# Side-chain recognition between a nanobody and ribosomal protein bS6

The target is small ribosomal subunit protein bS6 from Chloroflexota.

Target sequence: MREYEMTFIITPDLEQEQIDATIEEVQKLVVSQGGQVSKTDVWGRRRLAYPIRKKREGYYVVMQMQLPPEALKELDHSLKLNESILRYLIVRTDK

Starting nanobody, numbered sequentially along the chain: QVQLVESGGGLVQPGRSLRLSCAASGYNISKRYAAWYRQAPGKQRELVASIDVFAAIEYADSVKGRFTISRDNGKNTVYLQMNSLKPEDTAVYYCNVGFRSYWGQGTQVTVSS

This is the structural model for those sequences.
Amino acid sequence: MREYEMTFIITPDLEQEQIDATIEEVQKLVVSQGGQVSKTDVWGRRRLAYPIRKKREGYYVVMQMQLPPEALKELDHSLKLNESILRYLIVRTDK
Amino acid sequence: QVQLVESGGGLVQPGRSLRLSCAASGYNISKRYAAWYRQAPGKQRELVASIDVFAAIEYADSVKGRFTISRDNGKNTVYLQMNSLKPEDTAVYYCNVGFRSYWGQGTQVTVSS
């Protein structure tokens, strides 16, 4: 198990219920890969530095999580396929 | 465990520059959220500048073109370069990492003729 921080941006085109459902889907994805989510911070709508898929803002979510390192590839693959997620980044945070 | 130490504040005349530093320990700032906030007497704390995990930078309208947020990952330090200072910039400036999770003690900036 290693510690990670994941930031993902959800498309602003979704209703709040769908945004909440996307967050829950990502949490379940982490658990399905043998991990756990220790904290979820919802930053809310924020302006992007430049457009992504012609969107100029997005809904920012940050998760603190623990995963076996071998699970990252499958997590990365699943996140790339989620059309509701404009962009994401996973950073290892172990000290 | 996480410590943020701000420095570089002081008393300066309008039109001058200051550079604030925020040295982090127990927290690696590389590729993570960092921000500067400020609080003037009798006012609410307000965002001045932030840099997010995707290197997106945001500035308050009142400081655009005058202030620059940056970081040095080798020194684990966040900076705020403040040029063309105005009396309205007088405030205590706070370093923030982890999106409101960790705060420094603040450094006073006073711009006065």
């Amino acid at each position: 198990m290693r510690e990670y921080e994941m930031t993902f941006i959800i498309t602003p085109d979704l209703e709040q219920e769908q945004i909440d459902a996307t967050i829950e889907e990502v949490q379940k994805l982490v658990v399905s890969q043998g991990g756990q989510v220790s904290k979820t911070d919802v930053w809310g709508r924020r302006r992007l530095a430049y457009p992504i898929r012609k969107k100029r803002e997005g809904y920012y979510v940050v998760m603190q999580m623990q995963l076996p390192p071998e699970a990252l590839k499958e997590l990365d693959h699943s996140l790339k396929l989620n059309e509701s997620i404009l962009r994401y980044l996973i950073v290892r945070t172990d000290k | 465990q996480v410590q943020l130490v701000e420095s570089g504040g002081g008393l300066v005349q309008p039109g001058r520059s200051l550079r604030l530093s925020c040295a982090a320990s127990g927290y690696n700032i590389s590729k993570r959220y960092a921000a500067w906030y400020r609080q003037a007497p009798g006012k609410q704390r307000e965002l001045v500048a932030s840099i997010d995990v995707f290197a997106a930078i945001e500035y308050a309208d009142s400081v655009k073109g005058r202030f620059t947020i940056s970081r040095d990952n080798g020194k684990n330090t966040v900076y705020l370069q403040m040029n063309s200072l105005k009396p309205e910039d007088t405030a205590v400036y706070y370093c923030n990492v982890g999106f409101r999770s960790y705060w420094g003690q603040g450094t006073q900036v006073t711009v006065s003729s």

All structures and changes in binding described here come from computation, not from experiment.

## 1. Y33H

The starting design is the first reference. Its Tyr33, in CDR1, rests against target Trp43, and this trial substitutes histidine. Predicted binding is weaker. The variant has no reliable pose from which to read new contacts, but a smaller, more polar ring is plausibly a poorer partner for the broad indole of tryptophan.

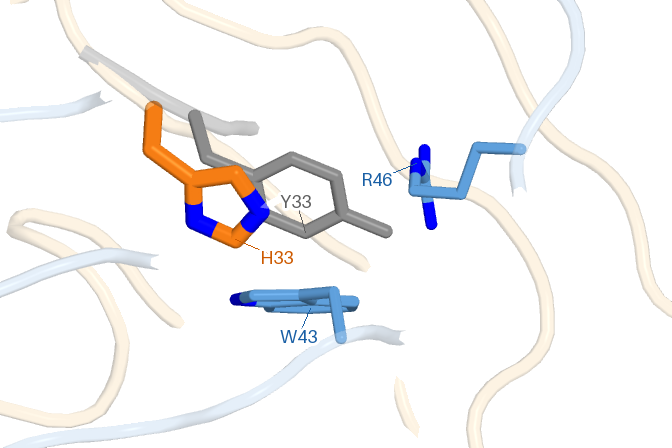
Y33H beside target Trp43 and Arg46, with the old side chain in gray, the new one in orange and target residues in blue. These views use one predicted model apiece and draw its polar contacts as dashes; the text follows the consensus of the predictions, so the two can differ.

## 2. S50A

Binder Ser50, in CDR2, forms a hydrogen bond with target Arg46, and alanine removes its hydroxyl. The variant ranks about level with the reference, which stays unchanged. Ala50 has no persistent contact with the target, so the serine's hydrogen bond appears to be worth little. Such bonds often only repay the cost of taking both partners out of water.

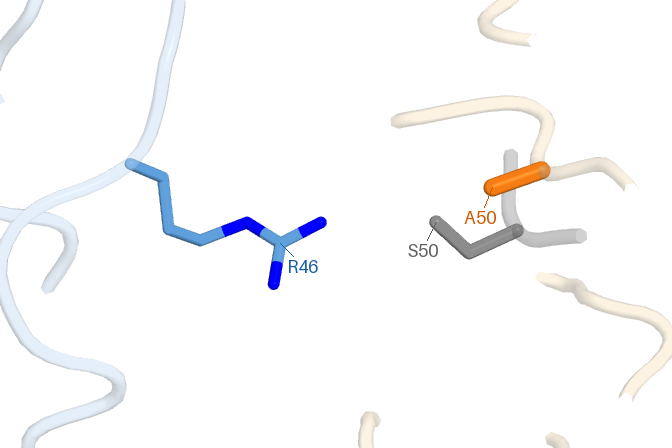
S50A, shown with target Arg46.

## 3. F99G

In CDR3, binder Phe99 lies against target Trp43. Mutation to glycine removes the whole side chain, and the design is predicted to bind more weakly. Its placement on the target is uncertain. Lost nonpolar contact is a likely cause, and a more flexible loop may add to the cost.

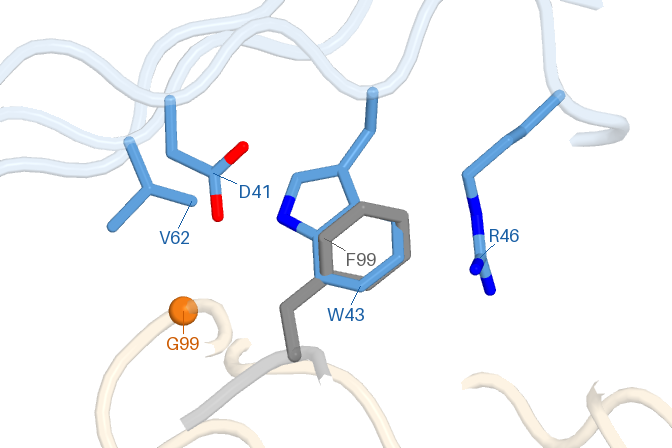
F99G among target Asp41, Trp43, Arg46 and Val62.

## 4. F99D

The same phenylalanine next to target Trp43 now becomes aspartate. This variant ranks lower, and no dependable model of its complex emerges. A carboxylate is costly to bury against nonpolar groups and might also be repelled by nearby target Asp41. Together with the glycine result, this suggests that position 99 needs a hydrophobic side chain.

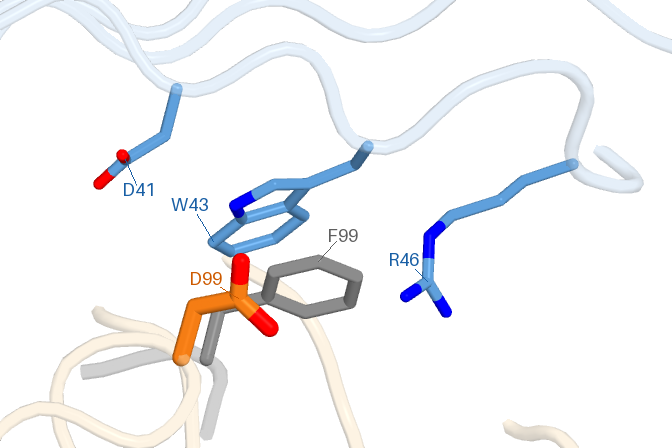
F99D with target Asp41, Trp43 and Arg46.

## 5. S50N

Asparagine replaces binder Ser50, exchanging the hydroxyl that bonds to target Arg46 for a longer amide. Predicted binding is stronger, and S50N enters the reference.

Asn50 also hydrogen-bonds to Arg46, but the neighborhood changes: binder Asp52 gains a salt bridge with that arginine and packs against both it and target Trp43. The amide may hold the arginine where the aspartate can engage it. If so, the benefit lies in organizing several interactions at once.

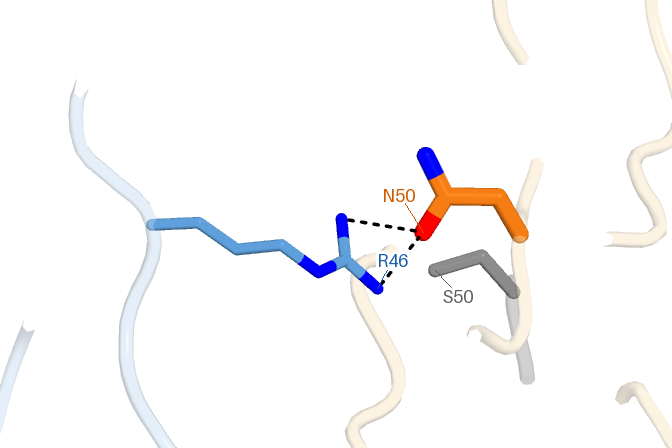
S50N next to target Arg46.

## 6. R32Q

Binder Arg32, in CDR1, makes a salt bridge with target Glu5 and leans on target Thr93. With the shorter, neutral glutamine in its place, predicted binding is much weaker. The variant cannot be placed with confidence, so it is unclear whether the loss of charge or of reach and packing matters more.

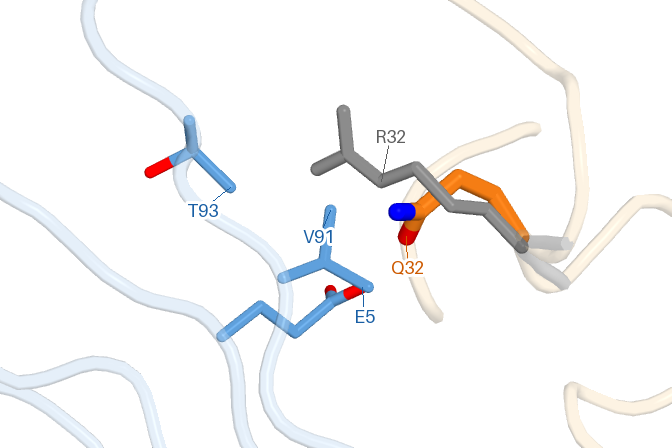
R32Q laid onto the reference pose, with target Glu5, Val91 and Thr93.

## 7. N50M

This trial exchanges binder Asn50, a hydrogen-bond partner of target Arg46, for methionine. The design ranks lower than the reference. Met50 lies against Arg46 without the hydrogen bond, while binder Asp52 loses its salt bridge to Arg46 and its packing with that residue and target Trp43. These are the contacts that arrived with asparagine, which supports the idea that the amide organizes the site.

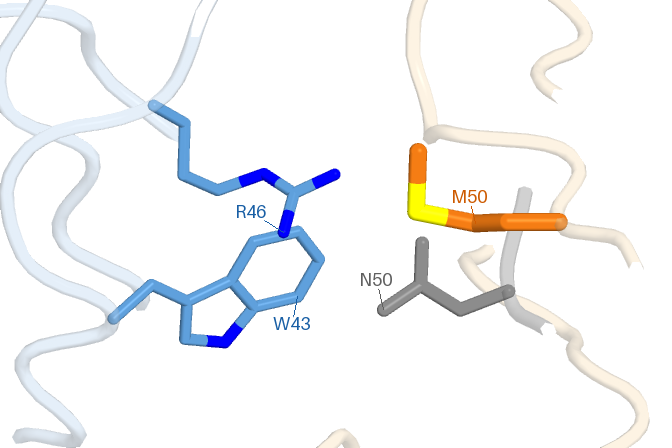
N50M alongside target Trp43 and Arg46.

## 8. Y27S

Binder Tyr27, in CDR1, only grazes target Glu5. With serine there, the nanobody is predicted to bind more tightly, and the reference becomes Y27S/S50N. Ser27 makes just a glancing contact with target Lys95, so the contacts do not explain the gain. A small residue may simply be easier to accommodate at this edge of the interface.

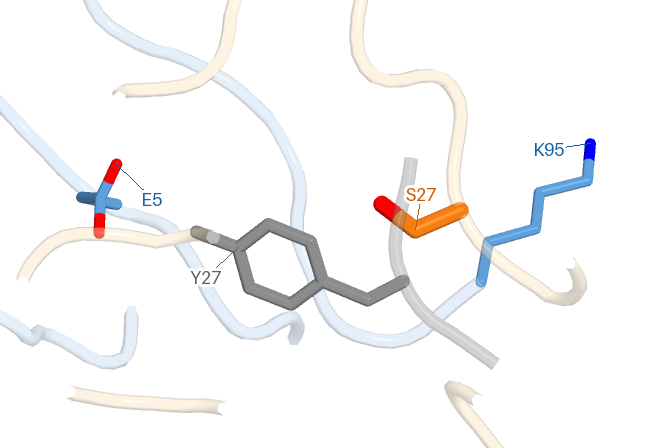
Y27S with target Glu5 and Lys95.

## 9. F54Y

Binder Phe54, in CDR2, nestles among target Thr7, Ile9, Tyr60, Arg87, Tyr88 and Leu89. Tyrosine adds a single hydroxyl to the tip of its ring. The variant ranks far lower and has no trustworthy pose. A snug, largely nonpolar site may offer neither room for the extra oxygen nor a partner to replace the water it must shed.

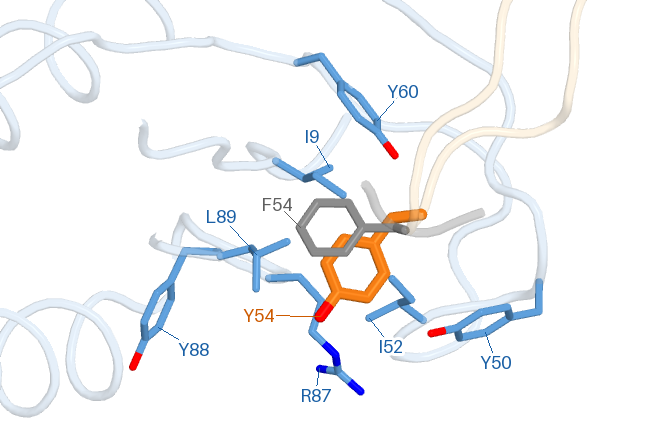
F54Y amid target Ile9, Tyr50, Ile52, Tyr60, Arg87, Tyr88 and Leu89.

## 10. S27K

Binder Ser27, which brushes target Lys95, is changed to lysine. Predicted binding weakens, and serine stays. Lys27 does form a hydrogen bond to the backbone of target Thr93, but restraining a long side chain and bringing its charge near Lys95 may cost more than the bond returns. Both larger residues examined here rank below serine, which hints at a preference for small size.

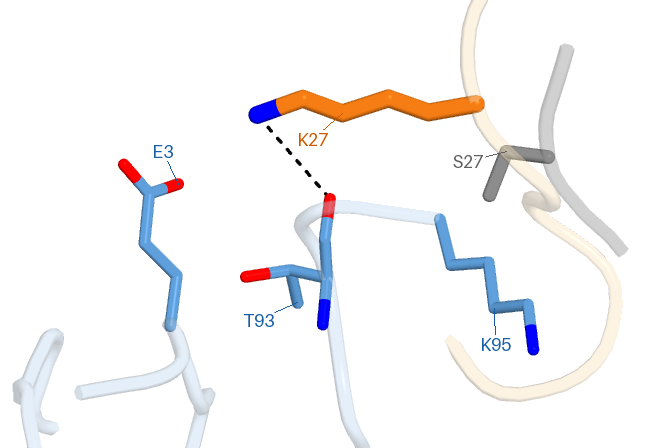
S27K near target Glu3, Thr93 and Lys95.

## 11. G98N

Binder Gly98, in CDR3, is in marginal contact with target Glu5. Mutation to asparagine gives a design that is predicted to bind far more weakly. Asn98 only skims target Glu5 and Gln64, which does not account for so large a change. The loop may depend on glycine's small size or on backbone angles that glycine adopts most easily.

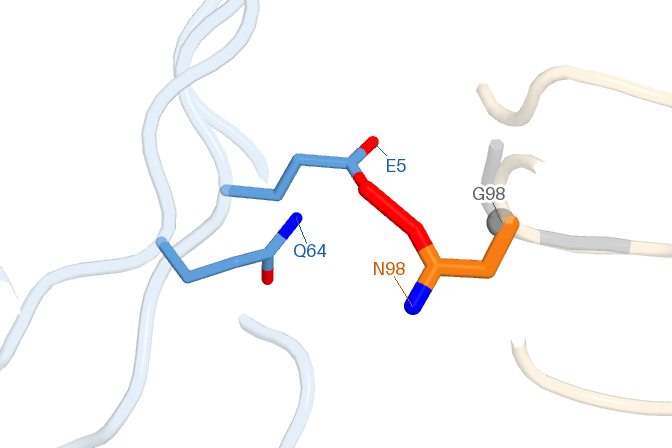
G98N beside target Glu5 and Gln64.

## 12. F99V

In the current reference, binder Phe99 packs against target Asp41, Trp43 and Val62. Valine offers a smaller, branched hydrocarbon in its place. The variant ranks higher, making Y27S/S50N/F99V the reference.

Val99 keeps the contacts with Trp43 and Val62, and it both packs against target Glu5 and hydrogen-bonds to it through the binder backbone. Elsewhere, binder Arg32 gives up its salt bridge with Glu5 and meets target Val91, binder Ala56 reaches target Leu48, and binder Arg100 comes near the like charge of target Lys39. Valine probably lets the loop settle more favorably while supplying the nonpolar surface that glycine and aspartate lack. The Arg32 salt bridge appears dispensable in this arrangement.

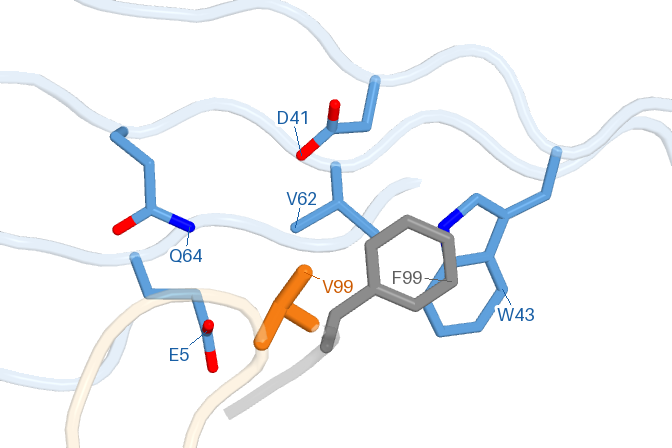
F99V among target Glu5, Asp41, Trp43, Val62 and Gln64.

## 13. I51Y

Binder Ile51, in CDR2, has only a faint contact with target Arg46. When it becomes tyrosine, predicted binding is much weaker, and the geometry of the complex is left uncertain. This position usually faces into the nanobody's own core, so a bulky ring could distort the segment that carries binder Asn50, Asp52 and Phe54.

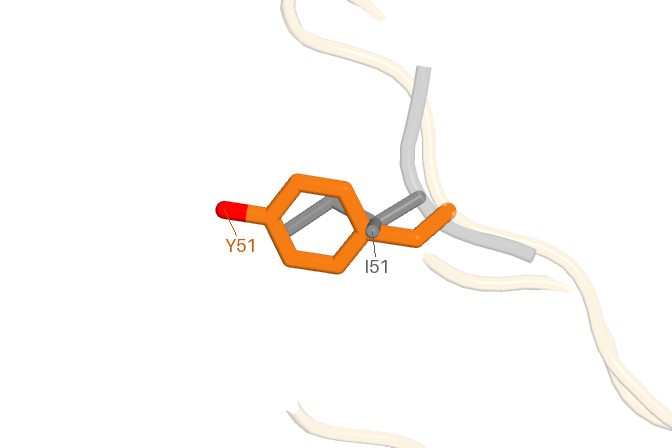
I51Y, with no target residue close enough to be drawn.

## 14. N50S

Binder Asn50, still hydrogen-bonded to target Arg46, reverts to the original serine. The design ranks far below the reference. Ser50 hardly reaches Arg46, binder Asp52 stops packing against that arginine, and binder Ala56 loses both its backbone hydrogen bond to Arg46 and its contact with target Leu48. The salt bridge from binder Arg32 to target Glu5 returns but does not compensate. Again, asparagine seems to support contacts beyond its own.

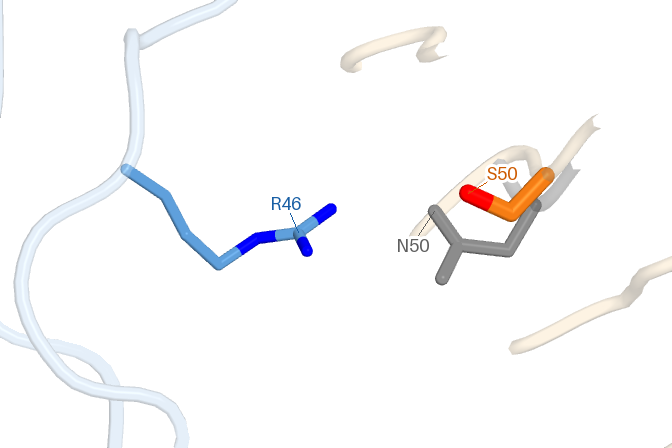
N50S, shown with target Arg46.

## 15. E58W

Binder Glu58, in CDR2, forms a salt bridge with target Arg46, and this trial puts tryptophan there. The nanobody is predicted to bind much more weakly, with no well-defined pose. Although an indole can stack on arginine, it cannot supply a negative charge, and its bulk may crowd this polar cluster.

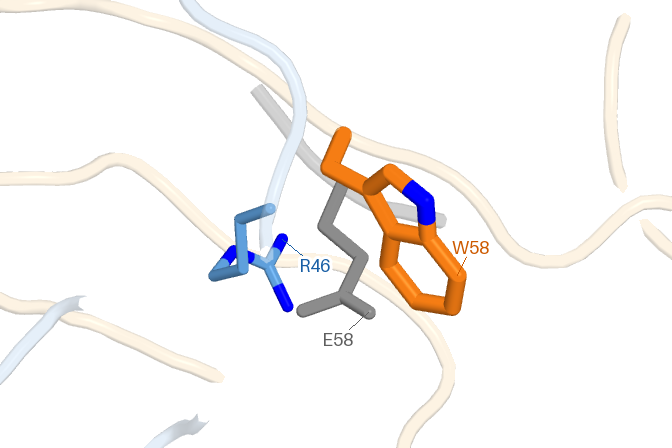
E58W next to target Arg46.

## 16. F54S

Serine replaces binder Phe54, removing the ring that sits among target Thr7, Ile9, Tyr60, Arg87, Tyr88 and Leu89. Predicted binding is far weaker. The variant cannot be positioned reliably, but a small polar side chain would presumably leave this site unfilled. Taken with the tyrosine result, this points to a need for both bulk and nonpolar character.

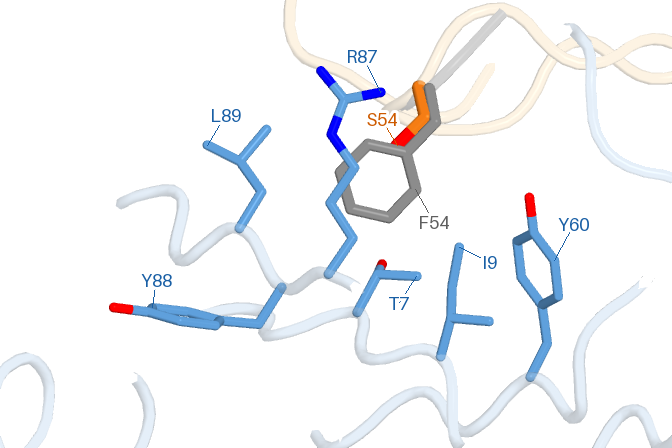
F54S laid onto the reference pose, with target Thr7, Ile9, Tyr60, Arg87, Tyr88 and Leu89.

## 17. N28T

Binder Asn28, in CDR1, has no lasting contact with the target. Mutation to threonine leaves predicted binding essentially unchanged, and the reference keeps asparagine. Thr28 does not engage the target either, as expected for a position outside the interface.

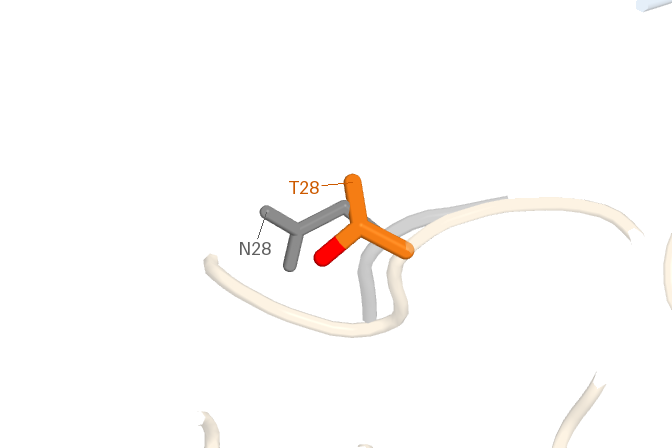
N28T, with no target residue near enough to appear.

## The final design and what the target favors

The best design is Y27S/S50N/F99V. It is predicted to bind far more tightly than the starting nanobody, and its interface is modelled with confidence.

Final sequence: QVQLVESGGGLVQPGRSLRLSCAASGSNISKRYAAWYRQAPGKQRELVANIDVFAAIEYADSVKGRFTISRDNGKNTVYLQMNSLKPEDTAVYYCNVGVRSYWGQGTQVTVSS

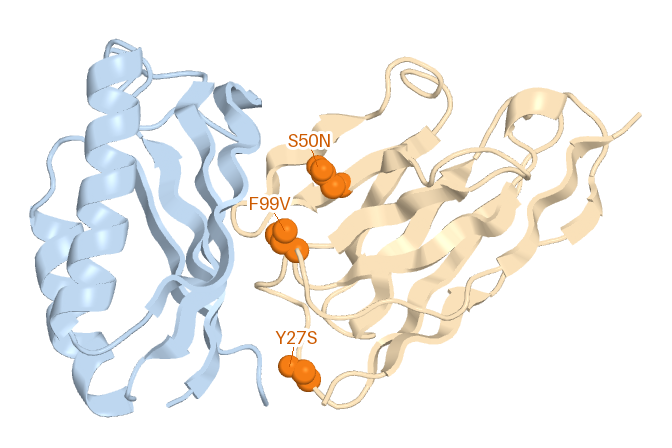
The whole final complex, with the target in pale blue, the binder in pale orange and the side chains changed by Y27S/S50N/F99V as orange spheres.

The predictions favor a binder that covers two largely nonpolar patches on the target's strands. At the first, binder Phe54 fills the site around target Ile9, Tyr60 and Leu89, with binder Val53 alongside on target Thr7 and Leu89. At the second, binder Tyr33 and Val99 share target Trp43. Tyrosine is preferred to histidine at position 33, and a compact hydrophobic residue does best at 99, where the backbone also bonds to target Glu5.

Around target Arg46, the predictions favor a polar, acidic network from CDR2: the amide of Asn50, the carboxylates of Asp52 and Glu58, and the backbone of Ala56. Arginine is preferred to glutamine at binder position 32, where it finally rests on target Val91. Binder Arg100 pairs with target Asp41 and binder Tyr102 bonds to the backbone of target Thr93, though these two positions, like 52, 53 and 56, are not tested by mutation.

The changes to avoid, according to the predictions, are tyrosine or serine at binder position 54, glycine or an acid at 99, and loss of the amide at 50 or replacement of the acid at 58 by a bulky ring. Added bulk is also disfavored at binder Ser27, Ile51 and Gly98, even though these residues scarcely meet the target.